# A minibinder at the surface of a Gordonia polyketide cyclase

Target, polyketide cyclase from Gordonia: MTSRWRLPFARTAVFDALADADAYPTWWPQVHDVHRVDERSGTARLRSLLPMSLYVSAVEEVRDPRRGILRATLAGDLVGWSQWCVSQTDDVTTADFTQEVLLRKKTPAWLLAACRPLLALNHSHMMRAGNNGLIRRLGEAG

Starting binder: SNNVVDIQITDNISLRFERLSKYGVRLSVTVDGKTYTVEYNVLDPLEVQVEKVKKLLSKLSKEDRVAILDNIVGLGLEDSDRVAEELLSQ

The two are predicted to dock like this:
Amino acid sequence: MTSRWRLPFARTAVFDALADADAYPTWWPQVHDVHRVDERSGTARLRSLLPMSLYVSAVEEVRDPRRGILRATLAGDLVGWSQWCVSQTDDVTTADFTQEVLLRKKTPAWLLAACRPLLALNHSHMMRAGNNGLIRRLGEAG
Amino acid sequence: SNNVVDIQITDNISLRFERLSKYGVRLSVTVDGKTYTVEYNVLDPLEVQVEKVKKLLSKLSKEDRVAILDNIVGLGLEDSDRVAEELLSQ
């Protein structure tokens, strides 16, 4: 799974904002209750439809500002990994989000299959809201 | 049985998933007492299923589509962001 953001800000400003996961709830509507556990790990609550929120822990595996890589291992209700790759061409910064996760909540298999088309649409919505939110935040921080 | 699952989105919007057969599903969205329904087969290509659900959601107001999408976890699928962008831009 991948999503691409385009942001009219310096690569370092975008990278630093994405590396600051504590601040995600301030600009990314679907990210809630972020709690830092230590320098490289934390937990978060994601808004969910299934009669529950998703609780996820993350451990930072890579933080490489020179290569523009931020990668975390995910556990809890989602198990897998996520990664940002931040690059810049001219005055436009591209942030590529890549993720491979499995949902670990008890859910009947037929319902998981039935939900796939709606979950795909919702993922795209969440990523668009995050892109717009970060653009707004970085434009105001100027 | 577990052939029907109801999900309350907001006070006035709800979803229902119904298992019609081994692979057949009915999704219903109820907004202020008015219900919109689509049926799809989970063995069909995901793109086909997405188009059917997208067509269902396009019958709702933009506000109601956004309310539904804000309240669901978006587990990533390839290329799904283009489809949602088109739906939400209407």

Every structure and outcome described here was computed, and none was confirmed by experiment.

## Helix 3 and the loop before it

Round 1 changed the binder's Asp79 to Phe in the loop after helix 2, and Glu85 to Lys and Leu87 to Ile in helix 3. None of the original residues had held a steady contact with the target. The modeled complex suggested that the three substitutions tightened binding, and the variant became the parent sequence, the base for further changes.

Phe79 settled against the target's Leu112, Arg116 and Leu119, and Ile87 against its Ala109 and Ala113, while Lys85 found no steady partner. Burial of more nonpolar surface was a plausible cause, although no single substitution could be credited.

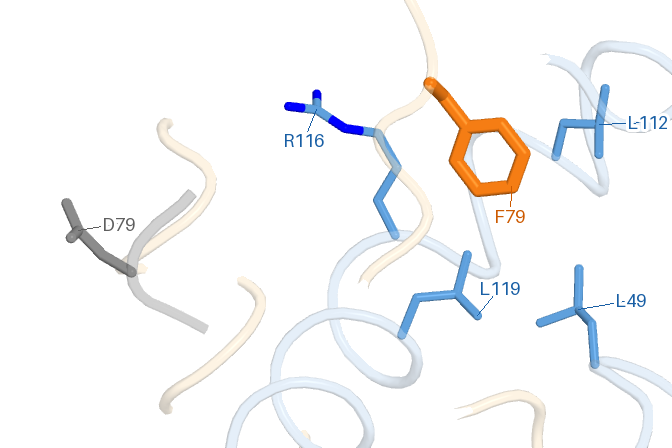
Asp79 to Phe near the target's Leu112, Arg116 and Leu119, with the old binder overlaid on the new pose, the old side chain gray, the new one orange and target residues blue. Each close-up shows one of several predicted models, with close polar atoms joined by dashes; the text counts only contacts that most of the models share.

Round 2 combined Phe17 to Leu, Ile68 to Met and Phe79 to Arg. On strand 2, Phe17 had covered the target's Trp110, Leu111, Ala114 and Cys115; Ile68 in helix 2 had no steady contact, and Phe79 had its new nonpolar site. Variant and parent sequence were predicted to bind about equally, so the parent was kept.

Leu17 reached only the target's Trp110 and Leu111, Met68 grazed its Leu118, and Arg79 lay against its Glu100. Either the two rings were dispensable, or the new contacts, including a restored hydrogen bond from binder Asn71 to target Arg47, made up for them.

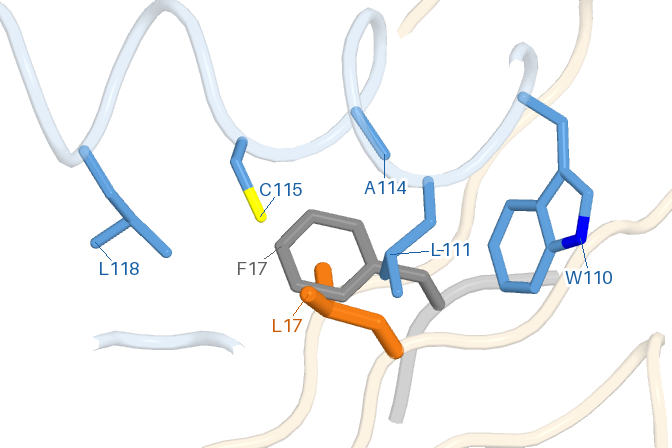
Phe17 to Leu beside the target's Trp110, Leu111, Ala114 and Cys115.

Round 3 introduced Leu46 to Glu in helix 1, with Gly74 to Gln and Leu75 to His in the loop. The binder's Leu46 had rested on target Arg116 and Pro117. Backbone hydrogen bonds had joined Gly74 to target Asn122 and Leu75 to target Gln99, and Leu75 had also met the target's Leu46 and Met126. This binder was expected to bind far less avidly than the parent sequence.

The pose shifted, and all three new residues made only glancing contacts. Polar groups in place of two packed leucines, together with the loss of a flexible glycine, probably unsettled the fit.

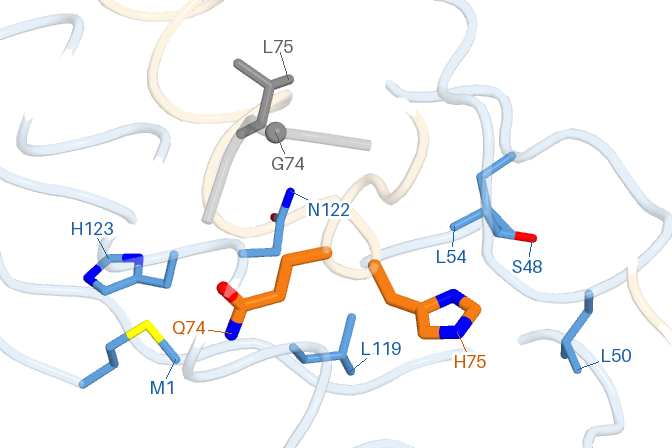
Leu75 to His and Gly74 to Gln near the target's Ser48, Leu54, Asn122 and His123, with the old binder overlaid on the new pose.

Round 4 concerned Glu78 to Tyr and Phe79 to His. Glu78 had lain against the target's Met1 and hydrogen-bonded to its backbone, while Phe79 had occupied the site at target Leu112, Arg116 and Leu119. The pair made no appreciable difference to predicted binding and was not retained.

Both new rings merely brushed the target's Val101 and Arg116. That so much contact could go at no evident cost suggested that this end of the loop was forgiving.

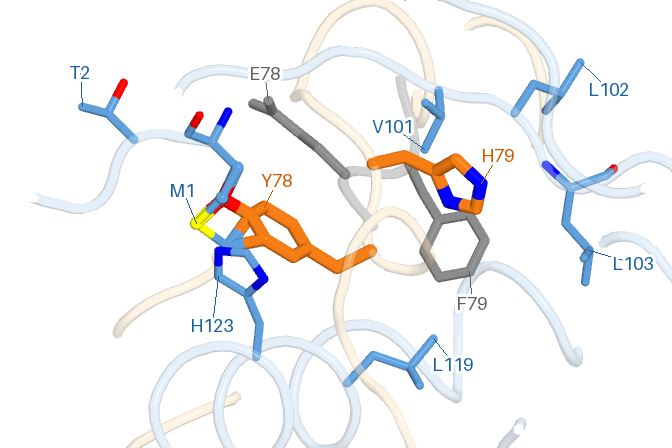
Glu78 to Tyr and Phe79 to His near the target's Met1, Val101, Leu119 and His123.

## The sheet, helix 1 and the Gly74 turn

Round 5 made Phe17 to Met, Tyr40 to His and Val50 to Pro. Phe17 had spanned the target's Trp110, Leu111, Ala114 and Cys115. Tyr40, on strand 4, had touched target Ala114 and Pro117 and hydrogen-bonded to the Ala114 backbone; Val50, in helix 1, had met target Pro117 and Leu121. The computed outcome for engagement of the target was a large loss.

Met17 gave up the Trp110 contact and His40 the hydrogen bond. Pro50 kept its partners, but proline lacks the amide hydrogen that a helix needs. Distortion of helix 1 was therefore a reasonable suspicion, especially as the binder's Leu46 left target Pro117.

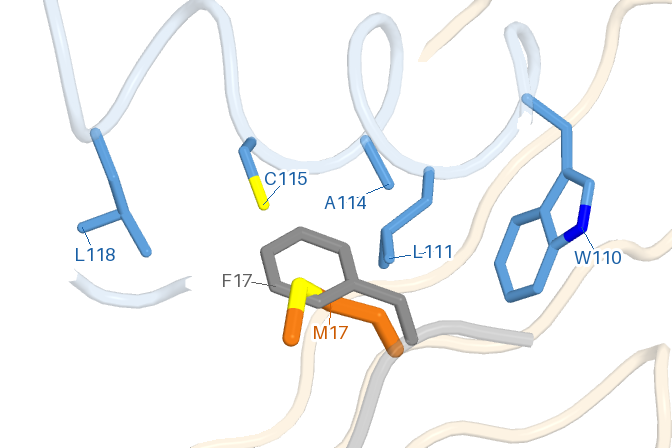
Phe17 to Met beside the target's Trp110, Leu111, Ala114 and Cys115.

Round 6 paired Asn3 to Phe with Gly74 to Leu. Near the binder's amino terminus, Asn3 had only skimmed target Trp110, whereas the Gly74 backbone had bonded to target Asn122. The model suggested looser binding than for the parent sequence.

Phe3 added no real contact, and Leu74 scarcely reached target Arg47. The pose moved, and the binder's Ile72 and Gly76 lost backbone hydrogen bonds to target Asn122 and His123. As in round 3, a side chain at position 74 may have obstructed a turn suited to glycine.

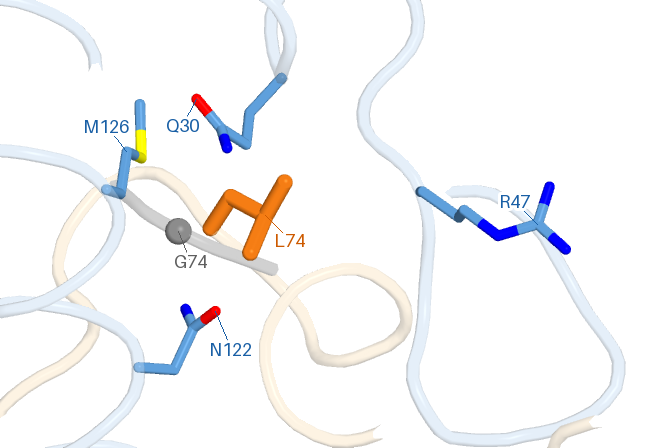
Gly74 to Leu near the target's Gln30, Arg47, Asn122 and Met126.

Round 7 brought Ile7 to Trp, Gln49 to Val and Leu75 to Thr. Ile7, on strand 1, had grazed target Leu50; Gln49, in helix 1, had leaned on target Pro117; and Leu75 had engaged the target's Leu46, Met126 and Gln99. Compared with the parent sequence, the variant was predicted to bind more weakly.

Trp7 gained contact with the target's Leu49 and Leu50, and Val49 stayed on Pro117, but Thr75 kept only target Leu46. The binder's own Leu46 again left Pro117. Valine's modest helix propensity may have contributed, as may the diminished loop contacts.

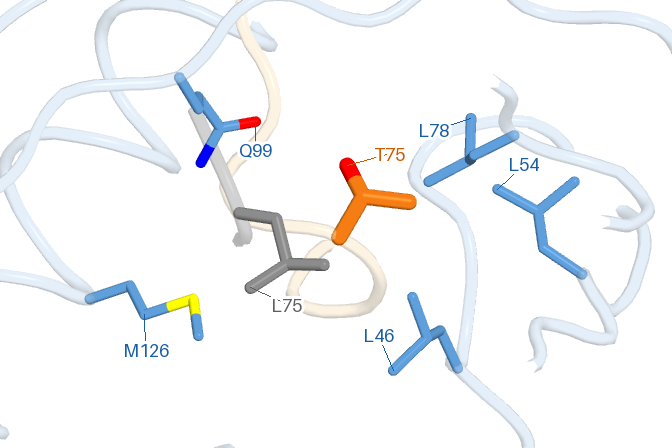
Leu75 to Thr near the target's Leu46, Gln99 and Met126.

## Helix 2 and the Trp110 patch

Round 8 combined Ile7 to Leu with Asn71 to Phe and Ile72 to Phe in helix 2. Ile7 had lightly touched target Leu50, and Asn71 the target's Arg47, Ser48 and Leu50. Ile72 had nestled among target Leu49, Leu118 and Asn122, with a backbone hydrogen bond to the last. The resulting binder was expected to bind less avidly than the parent sequence.

Leu7 and Phe71 remained marginal, Phe72 lost Asn122, and the binder's Asp70 no longer bonded to target Gln30. Two adjacent rings may have been too bulky for helix 2 to seat properly.

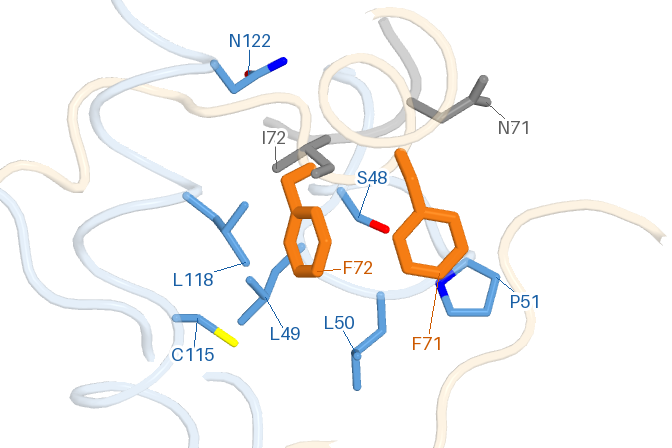
Ile72 to Phe and Asn71 to Phe near the target's Leu49, Leu50, Leu118 and Asn122.

Round 9 involved Arg19 to Tyr, Leu46 to Tyr and Gly76 to Ala. Arg19, on strand 2, had lain against target Trp110, Leu46 against target Arg116 and Pro117, and the Gly76 backbone had bonded to target His123. Together the substitutions hurt predicted binding.

Tyr19 gained target Ala114 and a hydrogen bond to the Trp110 backbone, but the pose shifted and the binder's Asn2 and Phe17 both lost Trp110. Tyr46 traded Pro117 for Ala120, and Ala76 lost its hydrogen bond. A local gain apparently failed to repay the wider displacement.

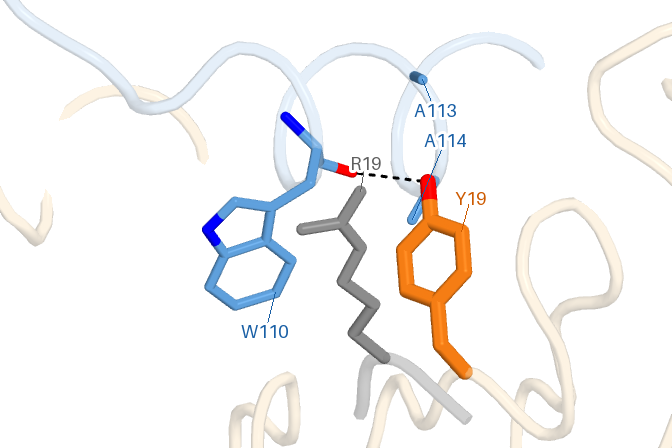
Arg19 to Tyr beside the target's Trp110, Ala113 and Ala114.

Round 10 made Ile7 to Val and Tyr40 to Phe. Ile7 had been peripheral, near target Leu50, while Tyr40 had supplied both a ring against target Ala114 and Pro117 and a hydrogen bond. The computed outcome was essentially no change, and the parent sequence stood.

Val7 just reached target Leu49. Phe40 preserved the packing without the hydrogen bond, which implied that the hydroxyl contributed little.

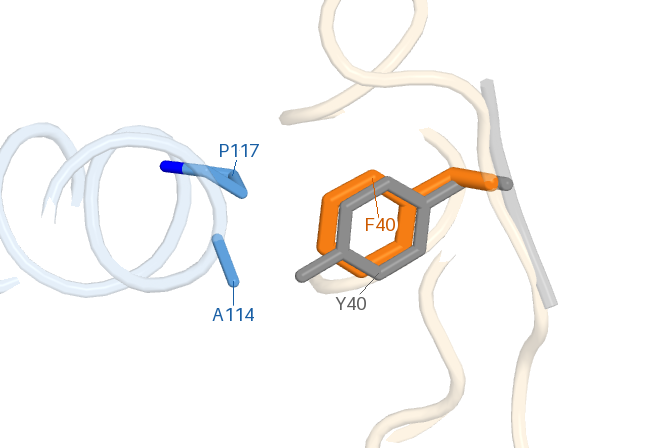
Tyr40 to Phe beside the target's Ala114 and Pro117.

Round 11 introduced Asn71 to Tyr, Ile72 to Phe and Leu75 to Met. Asn71 had skirted the target's Arg47, Ser48 and Leu50; Ile72 had engaged its Leu49, Leu118 and Asn122; and Leu75 its Leu46, Met126 and Gln99. The modeled complex pointed to looser binding than for the parent sequence.

Each found nonpolar partners on the target: Tyr71 at Leu49 and Leu50, Phe72 at Leu118 and Leu119, and Met75 at Leu54 and Leu119. However, the binder's Leu69 and Asp70 lost hydrogen bonds to target Asn122 and Gln30. As in round 8, added bulk seemed to cost helix 2 its polar contacts.

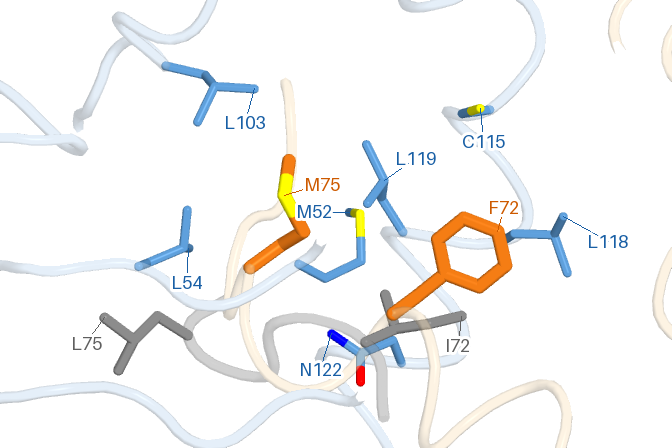
Ile72 to Phe and Leu75 to Met near the target's Leu54, Leu118, Leu119 and Asn122.

Round 12 changed Leu57 to Asn, Asn71 to Gly and Phe79 to Val. Leu57, in helix 1, had brushed target Leu118 and Leu121, Asn71 had been similarly marginal, and Phe79 had covered target Leu112, Arg116 and Leu119. The variant was predicted to bind much more weakly than the parent sequence.

Asn57 and Gly71 hardly touched the target, Val79 had no steady contact, and the binder's Leu69 and Ile72 lost interactions with target Asn122. Since Phe79 had been replaced before without evident cost, destabilization of the binder's helices by asparagine and glycine seemed the likelier explanation.

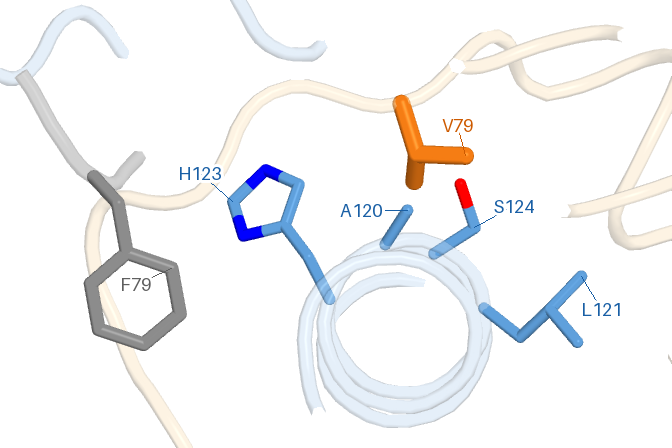
Phe79 to Val with the target's Ala120, Leu121, His123 and Ser124, the old binder overlaid on the new pose.

Round 13 combined Arg19 to Trp, Gln49 to Phe and Gln90 to Met. Arg19 had rested on target Trp110 and Gln49 on target Pro117, while the terminal Gln90 had grazed target Ala109. This binder was expected to bind far less avidly than the parent sequence.

No reliable placement on the target emerged, so contacts could not explain the result. Crowding by the two large rings was only a conjecture.

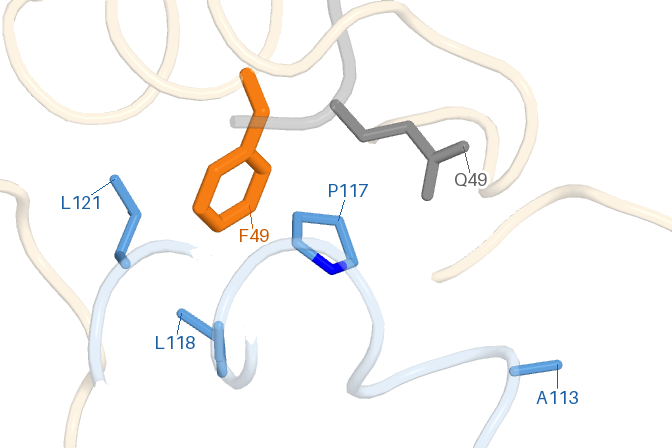
Gln49 to Phe near the target's Ala113, Pro117, Leu118 and Leu121.

## The loop against the target's strands

Round 14 concerned Leu75 to Ala and Ile87 to Leu. Leu75 had engaged the target's Leu46, Met126 and Gln99, and Ile87 its Ala109 and Ala113. The pair left predicted binding about the same and was not carried forward.

Ala75 made only light contacts, and Leu87 kept Ala109 alone. The binder's Gly76 gained a backbone hydrogen bond to target Gln99, and its Leu77 moved from target Val101 to Leu119. The loop could apparently adjust to a smaller residue at position 75, so the earlier losses were unlikely to reflect the missing leucine alone.

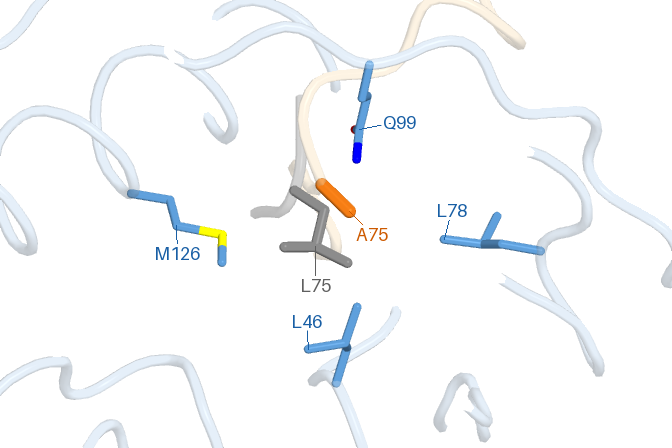
Leu75 to Ala near the target's Leu46, Leu78, Gln99 and Met126.

Round 15 made Val73 to Ser and Leu77 to Phe, both in the loop. Val73 had touched the target's Arg47, Ser48 and Leu54 and paired backbones with Arg47; Leu77 had lain on the target's Leu78 and Val101. The computed outcome for engagement of the target was a large improvement, and this variant became the parent sequence.

Phe77 kept both partners and added target Leu54 and Leu119, while the Ser73 backbone bonded to target Asn122 as those of Leu69 and Ile72 let go. The binder's Asn71, Leu75 and Phe79 gained interactions with target Arg47, Val56 and Arg116, respectively. The smaller serine may have made room for the ring to fill a hydrophobic pocket between the target's strands and helix, but neither substitution was tested alone.

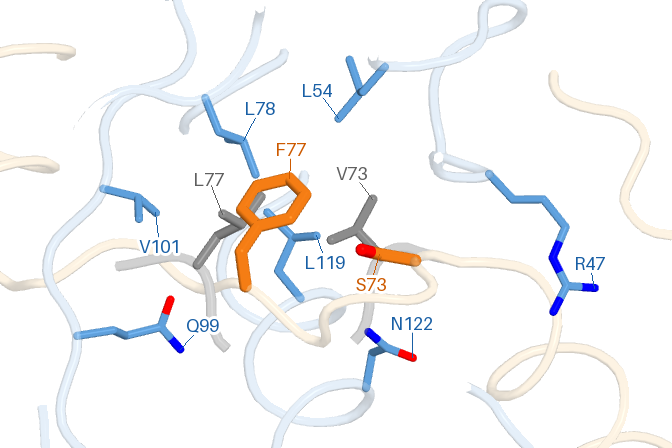
Leu77 to Phe and Val73 to Ser near the target's Leu54, Leu78, Val101, Leu119 and Asn122.

## The His123 and His125 region

Round 16 brought Tyr40 to Phe, Leu69 to Phe and Gly76 to Ala. Tyr40 had engaged target Ala114 and Pro117, Leu69 in helix 2 had met target Leu121 and His125, and the Gly76 backbone had bonded to target His123. The model suggested looser binding than for the new parent sequence.

Phe40 again kept its packing without the hydrogen bond. Phe69 added target Asn122, and Ala76 turned to target Gln99 and Met126, but the binder's Asp70 lost its hydrogen bonds to both Gln30 and His125. Because Phe40 had been tolerated in round 10, the changes at positions 69 and 76 were the stronger suspects.

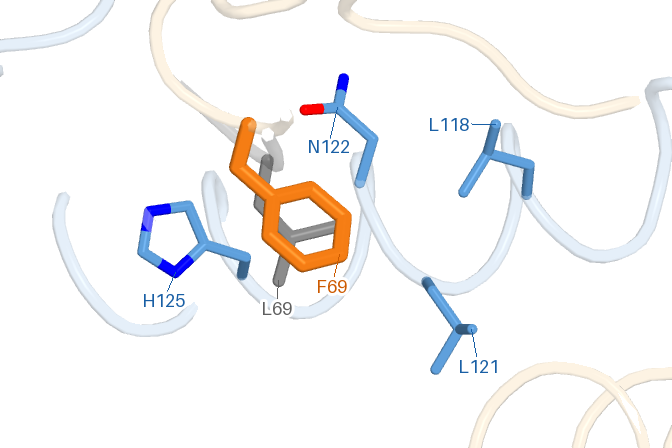
Leu69 to Phe beside the target's Leu121, Asn122 and His125.

Round 17 paired Lys55 to Asp with Glu78 to Gln. Lys55, in helix 1, had no steady target contact, and Glu78 had touched the target's Met1 and His123. Variant and parent sequence were predicted to bind alike, and the parent was kept.

Asp55 likewise found no partner. Gln78 added target Leu119, Ala120 and a backbone hydrogen bond to Gln99, while the binder's Val83 left target Glu100. Position 78 appeared not to require a negative charge.

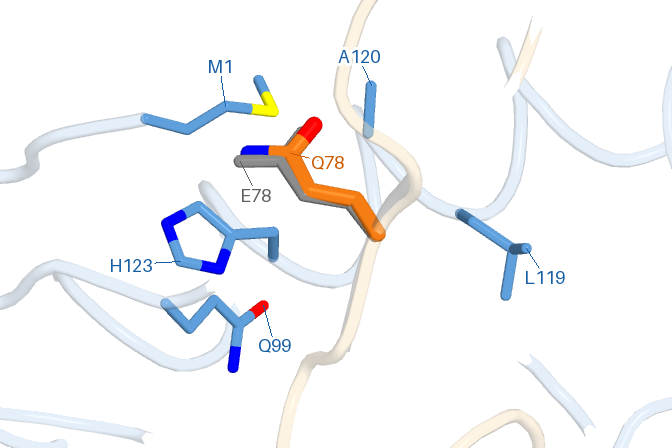
Glu78 to Gln near the target's Met1, Gln99, Leu119, Ala120 and His123.

Round 18 introduced Val5 to Glu, Val50 to Ile and Leu69 to Arg. Val5, on strand 1, had covered target Trp110 and Leu111, Val50 target Pro117 and Leu121, and Leu69 target Leu121 and His125. This binder was expected to bind far less avidly than the parent sequence.

Glu5 lost Trp110, while Ile50 added Ala120. Arg69 formed hydrogen bonds to target His125 and Asn122 but abandoned Leu121, and the binder's Asp70 and Ser73 each lost a hydrogen bond. Placing charges on two largely nonpolar patches probably cost more than the new bonds returned.

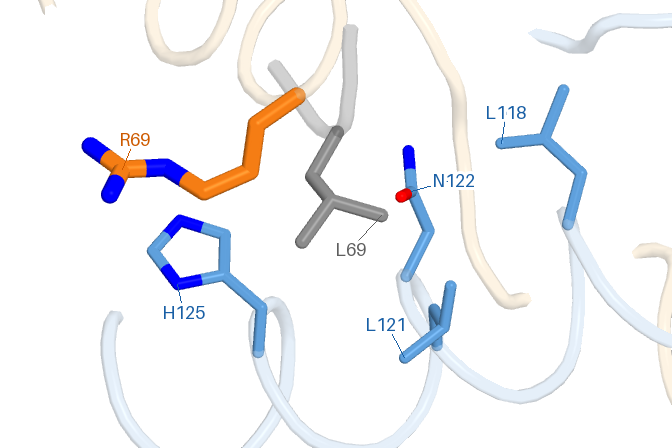
Leu69 to Arg beside the target's Leu121, Asn122 and His125.

Round 19 involved Phe77 to Tyr and Glu78 to Gly. Phe77 had sat among the target's Leu54, Leu78, Val101 and Leu119, and Glu78 against its Met1 and His123. The pair hurt predicted binding relative to the parent sequence.

Tyr77 left the pocket for target Met1, Leu119 and Ala120, Gly78 made only faint contacts, and the binder's Ser73 and Gly76 lost their backbone hydrogen bonds. The pocket was probably a poor place to bury a hydroxyl, although the glycine may also have loosened the loop.

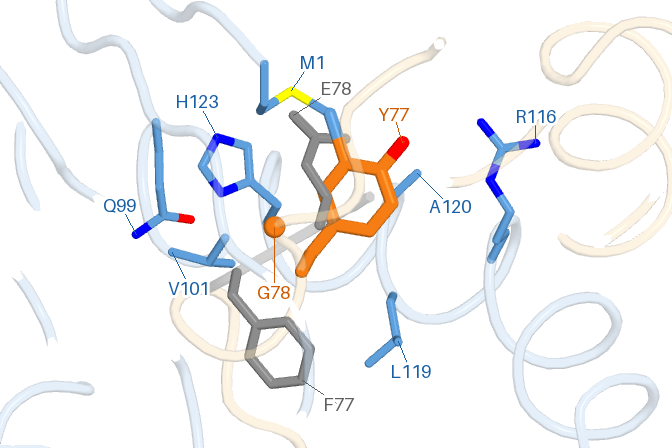
Phe77 to Tyr and Glu78 to Gly near the target's Met1, Val101, Leu119 and His123.

## The interface as a whole

The best design was that of round 15, carrying Val73 to Ser, Leu77 to Phe, Asp79 to Phe, Glu85 to Lys and Leu87 to Ile. Its interface was modeled with confidence, and it was predicted to bind far better than the starting binder.

Final binder: SNNVVDIQITDNISLRFERLSKYGVRLSVTVDGKTYTVEYNVLDPLEVQVEKVKKLLSKLSKEDRVAILDNISGLGFEFSDRVAKEILSQ

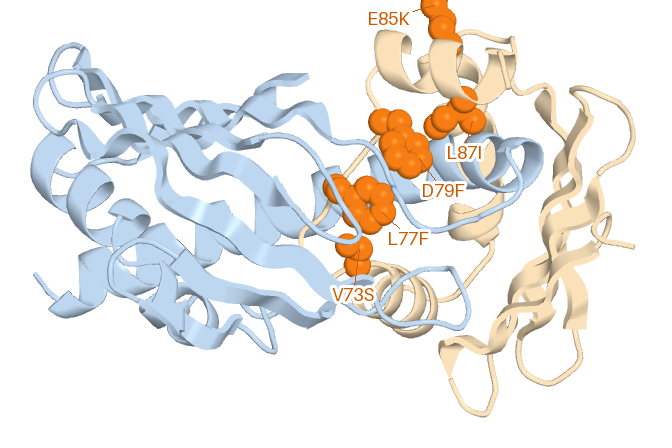
The whole final complex, with the target pale blue, the binder pale orange and the side chains that differ from the start as orange spheres.

The predictions favored a binder that covered the target's helical stretch from Ala109 to Leu121 with largely nonpolar side chains: Val5 and Phe17 at Trp110 and Leu111, an aromatic ring at position 40, and Leu46 and Val50 at Pro117. In helix 2 they favored the aliphatic Leu69 and Ile72, with Asp70 and Asn71 hydrogen-bonding to the target's Gln30, His125 and Arg47. In the loop they favored small Ser73, glycines at 74 and 76, and Phe77 in the pocket formed by target Leu54, Leu78, Val101 and Leu119. Phe79 and Ile87 extended the contact surface, although these positions and position 78 accepted some alternatives.

Since substitutions always came in groups, the cautions were inferences. The predictions disfavored charges at binder positions 5, 46 and 69, rings at 19, 49, 69, 71 and 72, a hydroxyl on the ring at 77, proline or glycine introduced into the helices, and side chains in place of the two loop glycines.